# Substitutions in a nanobody against PqqD

The starting design was a nanobody modelled against a strand-rich face of coenzyme PQQ synthesis protein D (PqqD) from an unclassified Parcubacteria group bacterium. Every structure and outcome here came from prediction, with no laboratory measurement behind it.

Target: MSKTRPLIDDKKAKIGKSSLFKKTDEGLFVVNLKTGLYYTINGSGEHIWLAIKKGKKPRQIVKDLAKRFRIKIEKAEREVVSYLEKLEKEKLIIRCR

Starting nanobody, numbered sequentially along the chain: QVQLVESGGGLVQAGGSLRLSCAASGSISSIKAMGWYRQAPGKQRELVAVINLSGDPIYADSVEGRSTISSDNAKNTVYLQLSSLKPEDTAVYYCNAQVNDGDDLSIHPAYWGQGTQVTVSS

A model of the two together, with the target as the first chain:
């Protein structure tokens, strides 16, 4: 039997060196200088991004997200885990290992 | 579908200036950002500058202080003003447009122009 819910890895993430961003009226305008792709990051993603920039650890990001968006901690954990994986896949952040 | 047409390239002496234009047509209401890339012979394509709908620019370090990206929303056109040109700025310059087709962090469809040649002589 496999686990149905992964435990969050609490090691810090950092905004990658090639990731430039700017706050706009629609959220964060982000560009990856290595890939040339641009992104609009808003809503819970914007919150997660800014928390990473402030150096918050993933478990703290989960708590802050749950409180801010009034969602259960377990749902917030799934959202943070999934979003960090997407950011890393897009090479926008670096995960400490 | 979005079509992009670059213009304004050419031969210029070192120290000179050029203004590149990129006109967008087709399904342009979905465009969220437009940018300029360049590819010199034997090198990988690299970002020069990008601008969003609100007019917020982001520049690559290699051209900061020597380029200005701007937009004319009435003409659906983005401009790249290049100044203090150097022979190493010689490249094909490509316009790019990216659309946002979702509310999630995902790969966004991108459209590319044919490119316009910039040649800087010494």
């Amino acid at each position: 039997m496999s686990k149905t819910r992964p435990l969050i890895d609490d090691k810090k993430a950092k905004i990658g060196k090639s990731s430039l961003f700017k706050k706009t009226d629609e959220g964060l305008f982000v560009v990856n200088l290595k890939t040339g792709l641009y992104y609009t990051i808003n809503g819970s993603g914007e919150h997660i991004w800014l928390a990473i920039k402030k150096g918050k650890k993933p478990r703290q990001i989960v708590k802050d997200l749950a409180k801010r968006f009034r969602i259960k901690i377990e749902k917030a954990e799934r959202e943070v885990v999934s979003y960090l994986e997407k950011l890393e896949k897009e090479k926008l952040i670096i995960r400490c290992r | 579908q979005v079509q992009l047409v670059e213009s304004g390239g050419g031969l210029v002496q070192a120290g000179g200036s050029l203004r590149l234009s990129c006109a967008a047509s087709g399904s342009i209401s979905s465009i969220k950002a437009m940018g300029w890339y360049r590819q010199a012979p034997g090198k990988q394509r690299e970002l020069v500058a990008v601008i969003n709908l609100s007019g917020d620019p982001i520049y690559a370090d290699s051209v900061e202080g020597r380029s200005t990206i701007s937009s004319d929303n009435a003409k659906n056109t983005v401009y790249l003003q290049l100044s203090s040109l150097k022979p190493e700025d010689t490249a094909v310059y490509y316009c790019n447009a990216q659309v946002n087709d979702g509310d999630d962090l995902s790969i966004h469809p991108a459209y590319w122009g044919q490119g316009t040649q910039v040649t800087v002589s010494s």

The nanobody's CDR2 lay across the target's Leu20, Phe29 and Val31. In CDR3, Asn96 and Gln98 hydrogen-bonded to target Tyr38, while Leu105 sat between strand and helix residues. Below, substituted residues are always the nanobody's, and the residues they touch are the target's.

## The strand face around target Tyr38

The first variant was A33G/N52D/Q98R. Ala33 had rested on Phe29 and Tyr38, Asn52 on Phe29, and Gln98 on Tyr38. It was a poorer predicted binder and was dropped. No reliable pose emerged to explain why.

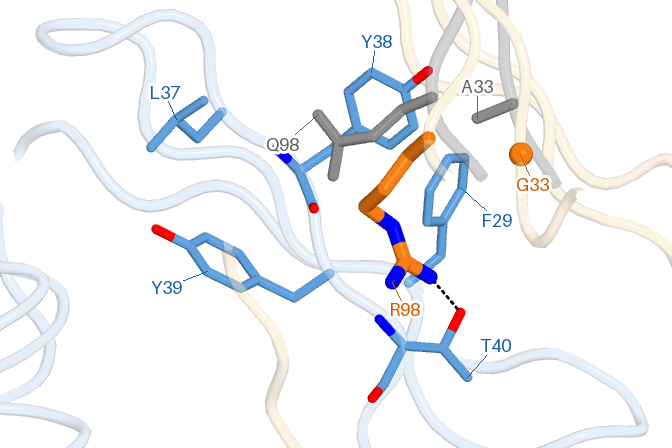
Q98R and A33G near target Phe29 and Tyr38, with old side chains gray, new ones orange and target residues blue. The close-ups each come from a single predicted structure, whose polar contacts are dashed; the discussion ignores those that don't recur across predictions.

A33G/P57A/N100K changed Ala33 again, along with Pro57, whose backbone bonded to Lys22, and Asn100, which had no stable partner. This was predicted to improve binding and became the running best. Gly33 only grazed Tyr38, Ala57 grazed Lys22 and Phe29, and Lys100 found no steady contact. These contacts did not explain the gain, and no single substitution could be credited.

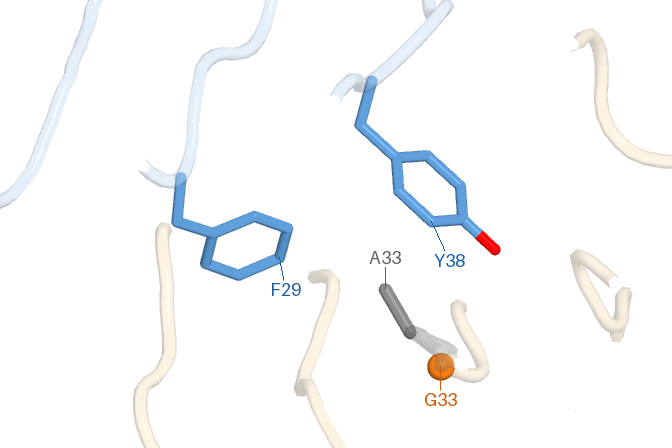
A33G beside target Phe29 and Tyr38.

In G35I/A57Y/P109F, Gly35 had brushed Tyr38, Ala57 had brushed Lys22 and Phe29, and Pro109 had no steady contact. The variant was expected to be a weaker binder. None of the larger side chains packed firmly, and despite some new contacts elsewhere, the nanobody's Asn96 lost its bond to Tyr38. The added bulk may have shifted the fit.

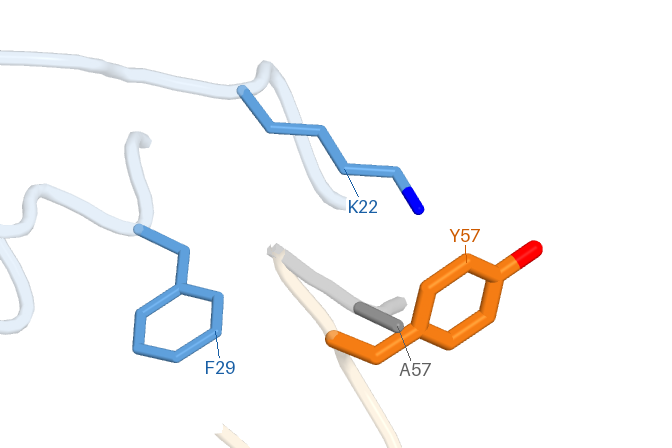
A57Y near target Lys22 and Phe29.

Q98L replaced a CDR3 glutamine that packed against Tyr38 and bonded to it through the main chain. Alone, it was predicted to impair binding. Leu98 kept the packing but lost the hydrogen bond, suggesting that hydrophobic contact was not enough here.

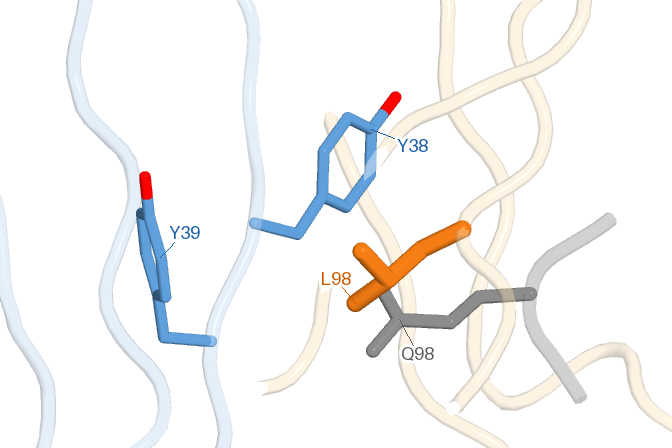
Q98L beside target Tyr38 and Tyr39.

## The target's helical patch and the CDR2 surface

L105Y altered the leucine nestled among Tyr39, Tyr83, Lys86 and Leu87. The result was a poorer predicted binder. Tyr105 merely skimmed Lys86, and the bond from nanobody Asn96 to Tyr38 disappeared. The long, rigid ring probably could not fit where the branched leucine had.

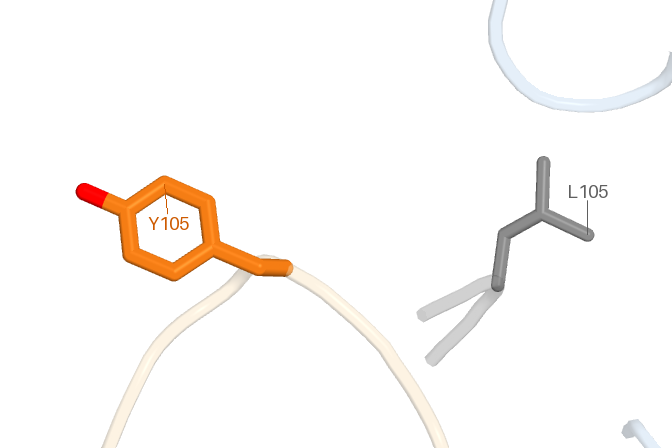
L105Y, with the old binder laid onto the new pose and no target residue close enough to draw.

Before N52L/S54L/A97V, Asn52 lay on Phe29, while Ser54 was only just touching Glu26 and Ala97 only just touching Tyr38. Predicted binding stayed about the same, so the running best stood. Leu52 added Tyr38 and Thr40, and Leu54 packed on Glu26, but the loss of the bond from nanobody Asn96 to Tyr38 may have offset this.

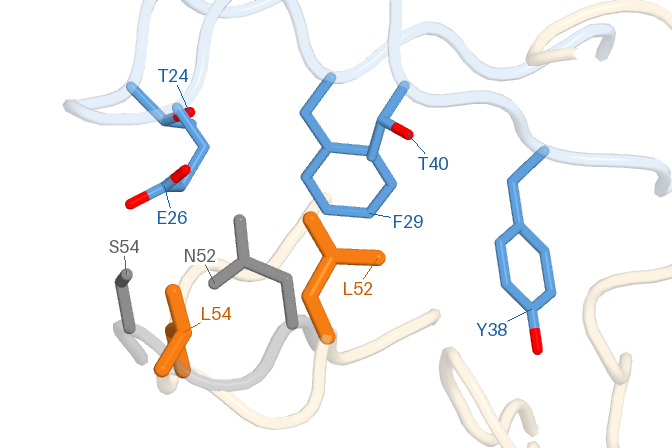
N52L and S54L near target Glu26, Phe29, Tyr38 and Thr40.

N52F/S54Q/D103S changed the same CDR2 positions, over Phe29 and Glu26, plus Asp103, which formed a salt bridge with Lys86. A weaker binder was expected. The pose was too uncertain to read, though serine could not have supplied the charge for that bridge.

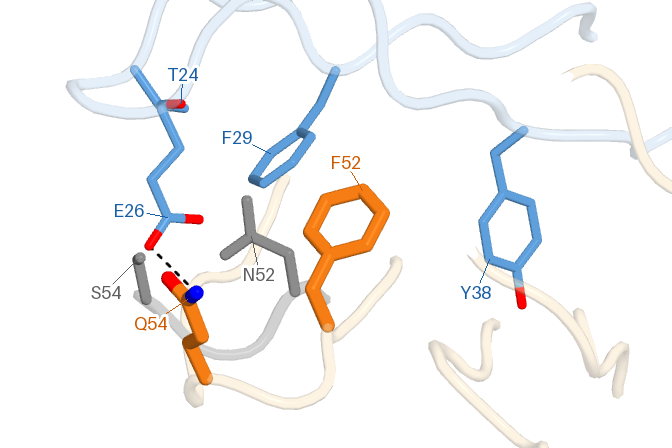
N52F and S54Q near target Glu26 and Phe29.

D103Y changed only that aspartate partner of Lys86. It was predicted to impair binding. Tyr103 made glancing contact with Asn42, Ser44, Gly45 and Tyr83, apparently a poor trade for a charge pair.

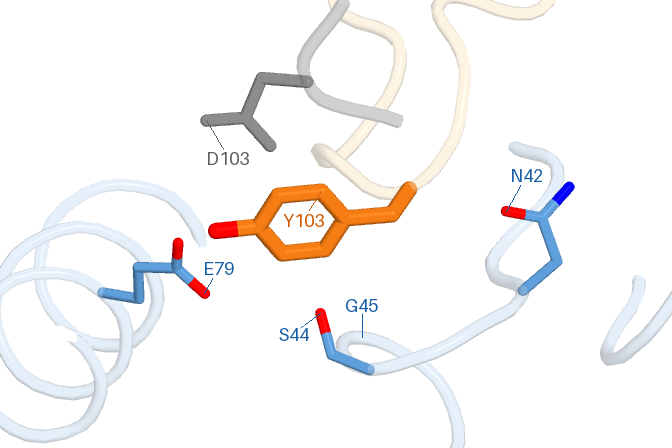
D103Y near target Asn42, Ser44 and Gly45, with the old binder laid onto the new pose.

G33A/D56Y/I58V involved Gly33, lightly touching Tyr38, Asp56 on Thr24, and Ile58 on Leu20, Phe29 and Val31. This was a poorer predicted binder. Shortening Ile58 might have loosened its hydrophobic packing, but without a dependable pose the cause stayed open.

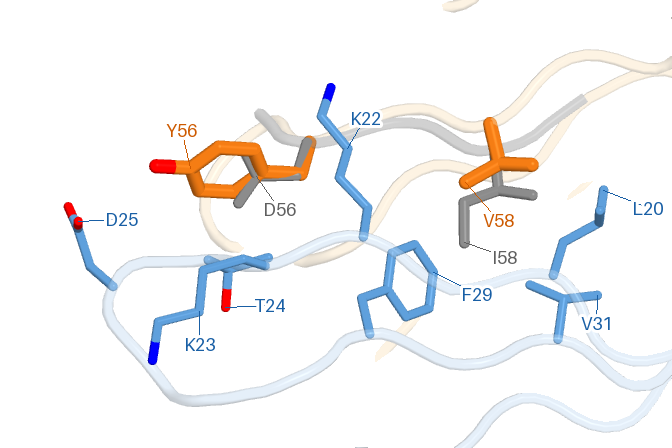
I58V and D56Y near target Leu20, Thr24, Phe29 and Val31.

For V50K/A57Q/P109L, Val50 had packed against Phe29 and Tyr38, Ala57 had skimmed Lys22 and Phe29, and Pro109 lacked a stable partner. The variant was expected to be a much weaker binder. It had no trustworthy pose. Burying a lysine's charge against the aromatic patch was one plausible cost.

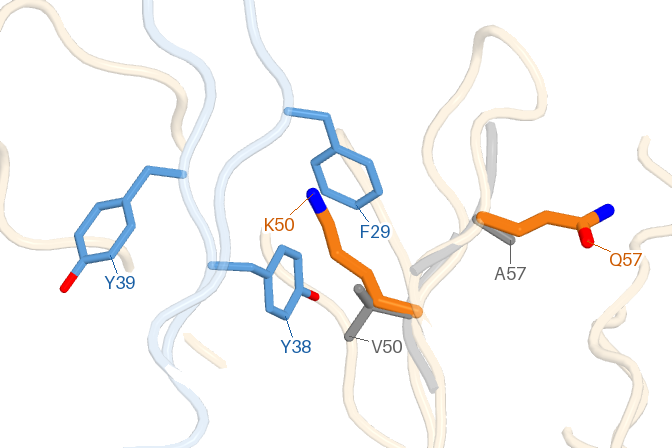
V50K and A57Q with target Phe29, Tyr38 and Tyr39, the variant laid onto the earlier design's pose.

## CDR3 and its neighbours

A110E changed a CDR3 alanine with no steady target contact. It gave a better predicted binder and was carried forward as the running best. Glu110 reached Leu37, and the nanobody's Ile58 picked up Phe21. No salt bridge appeared, so the benefit may have come from the longer side chain's reach.

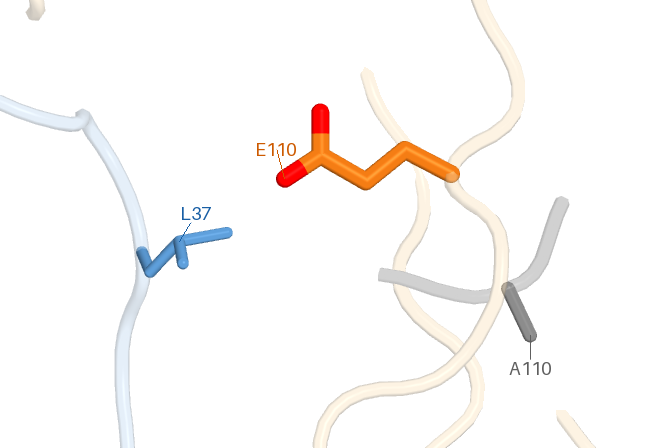
A110E beside target Leu37.

Next came I58L/D104S/L105N. Ile58 had covered Leu20, Phe21, Lys22, Phe29 and Val31, Asp104 had hydrogen-bonded to Tyr83, and Leu105 had filled its site between Tyr39 and the helix. Binding was predicted to be greatly impaired. Leu58 kept similar packing, whereas Ser104 and Asn105 lost all steady contact, which pointed to release of this part of CDR3 as the likely cause.

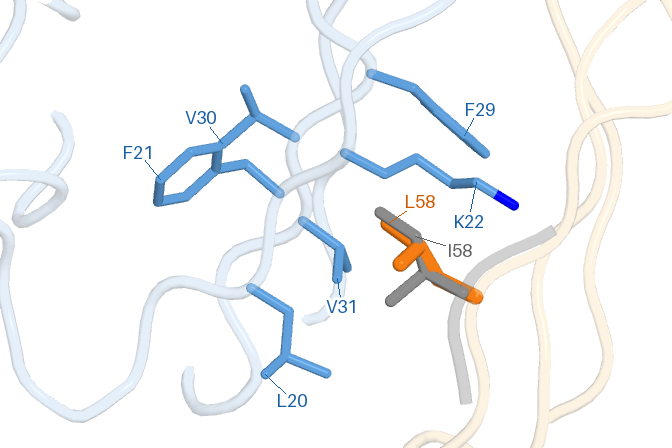
I58L among target Leu20, Lys22, Phe29 and Val31.

V50A/D104W/I107F replaced Val50 on Phe29, Val31 and Tyr38, Asp104 at Tyr83, and Ile107 on Leu37. This was a far poorer predicted binder. No convincing pose was found. Lost packing at position 50 or crowding from the new rings could each have contributed.

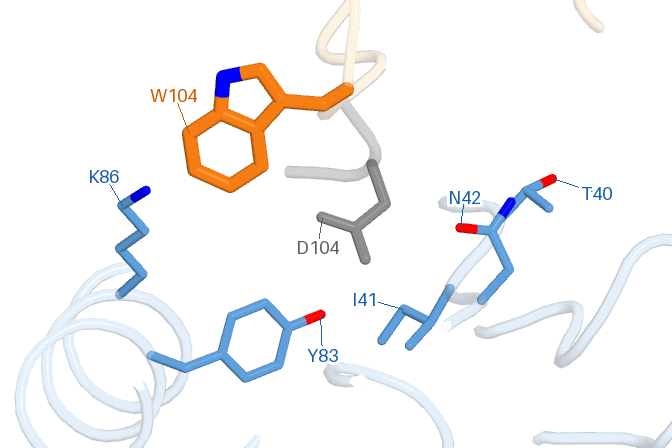
D104W with target Ile41, Asn42 and Tyr83, the variant laid onto the earlier design's pose.

## Around target residues 38 to 42

In K32F/N52D/Q98R, Lys32 had lacked steady contact, Asn52 had rested on Phe29, and Gln98 had packed on Leu37 and Tyr38 while hydrogen-bonding to the latter. The variant was expected to be a stronger binder and became the running best.

Phe32 spread across Tyr38, Tyr39 and Thr40, Asp52 stayed on Phe29, and Arg98 preserved the bonds to Tyr38. The nanobody's Lys100 also reached Thr40. The new aromatic packing was an attractive explanation, but it was never isolated. N52D and Q98R had also been in the first variant, so their effect seemed to depend on the surrounding sequence.

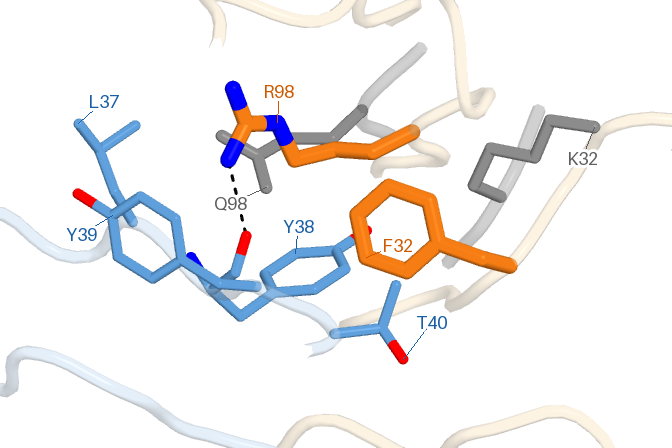
Q98R and K32F along target Leu37, Tyr38, Tyr39 and Thr40.

G35A added a methyl group where glycine had just brushed Tyr38. It was predicted to impair binding. Ala35 did pack on Tyr38, but the nanobody's Asp56 left Thr24 and its Ile58 left Phe29. As with isoleucine earlier, a side chain here may have nudged the binder out of position.

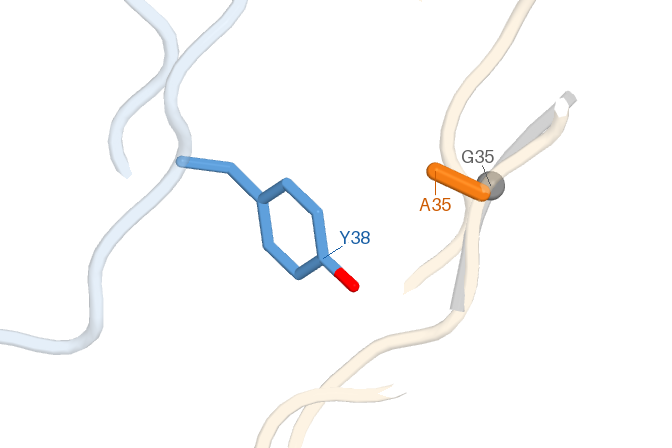
G35A beside target Tyr38.

L53R/V99T/P109D changed residues that had no stable contact with the target. Predicted binding was essentially unchanged, and the variant was not kept. The replacements made no steady contacts either, consistent with positions outside the interface.

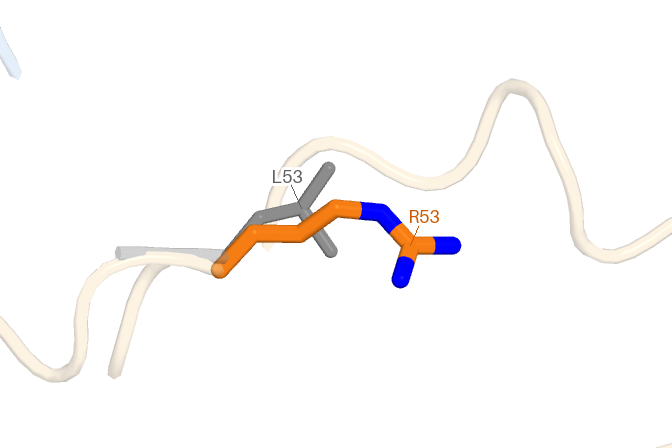
L53R, with no target residue close enough to draw.

F32Y/D104R/L105R changed Phe32 on Tyr38 through Thr40, Asp104, which bonded to Tyr83 and the Asn42 backbone, and Leu105 in its site by the helix. A much weaker binder was expected. Tyr32 kept its packing and added a bond to the Tyr38 backbone, but Arg104 touched only Asn42 and Arg105 only Tyr83. The arginines were the likelier problem, since they could reproduce neither aspartate's hydrogen-bond acceptors nor leucine's compact hydrophobic shape.

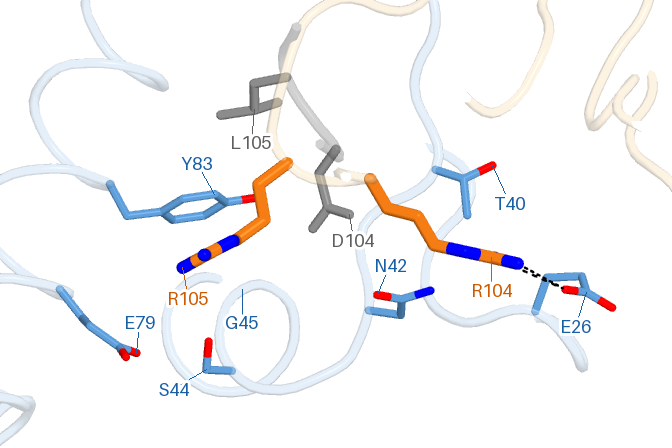
L105R and D104R near target Thr40, Asn42 and Tyr83.

## What the target wants from a binder

The overall best design carried K32F/A33G/N52D/P57A/Q98R/N100K/A110E. It was a far better predicted binder than the start, with a confidently modelled interface.

Final nanobody: QVQLVESGGGLVQAGGSLRLSCAASGSISSIFGMGWYRQAPGKQRELVAVIDLSGDAIYADSVEGRSTISSDNAKNTVYLQLSSLKPEDTAVYYCNARVKDGDDLSIHPEYWGQGTQVTVSS

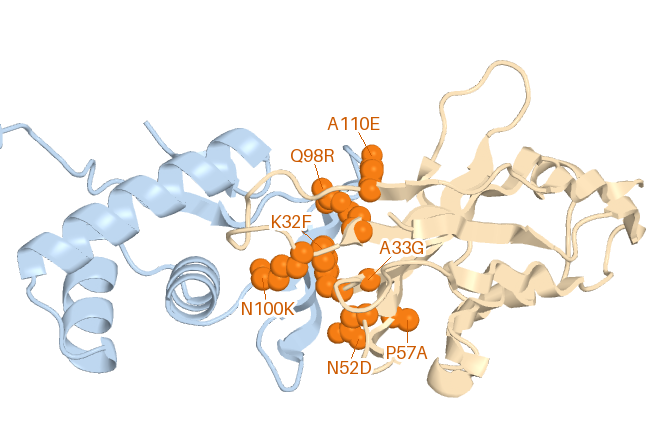
The final complex, with the target pale blue, the binder pale orange and side chains that differ from the start as orange spheres.

On the strand face, the predictions favored hydrophobic cover from nanobody Val50 and Ile58 over target Phe29 and Val31, and an aromatic ring at position 32 along target Tyr38 to Thr40. They also favored hydrogen bonds to target Tyr38 from nanobody Asn96 and a long polar residue at 98, with glycine at 35 leaving room.

Toward the helix, they favored nanobody Leu105 among target Tyr39, Ile41, Tyr83, Lys86 and Leu87, with Asp104 bonding to target Asn42 and Tyr83. Nanobody Asp103 and Glu110 were preferred in single substitutions, though neither held a steady contact in the final model.

The predictions argued against bulk at nanobody position 35, leucine at 98, and aromatic, polar or charged replacements for Leu105. Changes to Val50 or Asp104 also looked risky, although they were only tried in combination. Extra packing did not help when established contacts were lost along the way.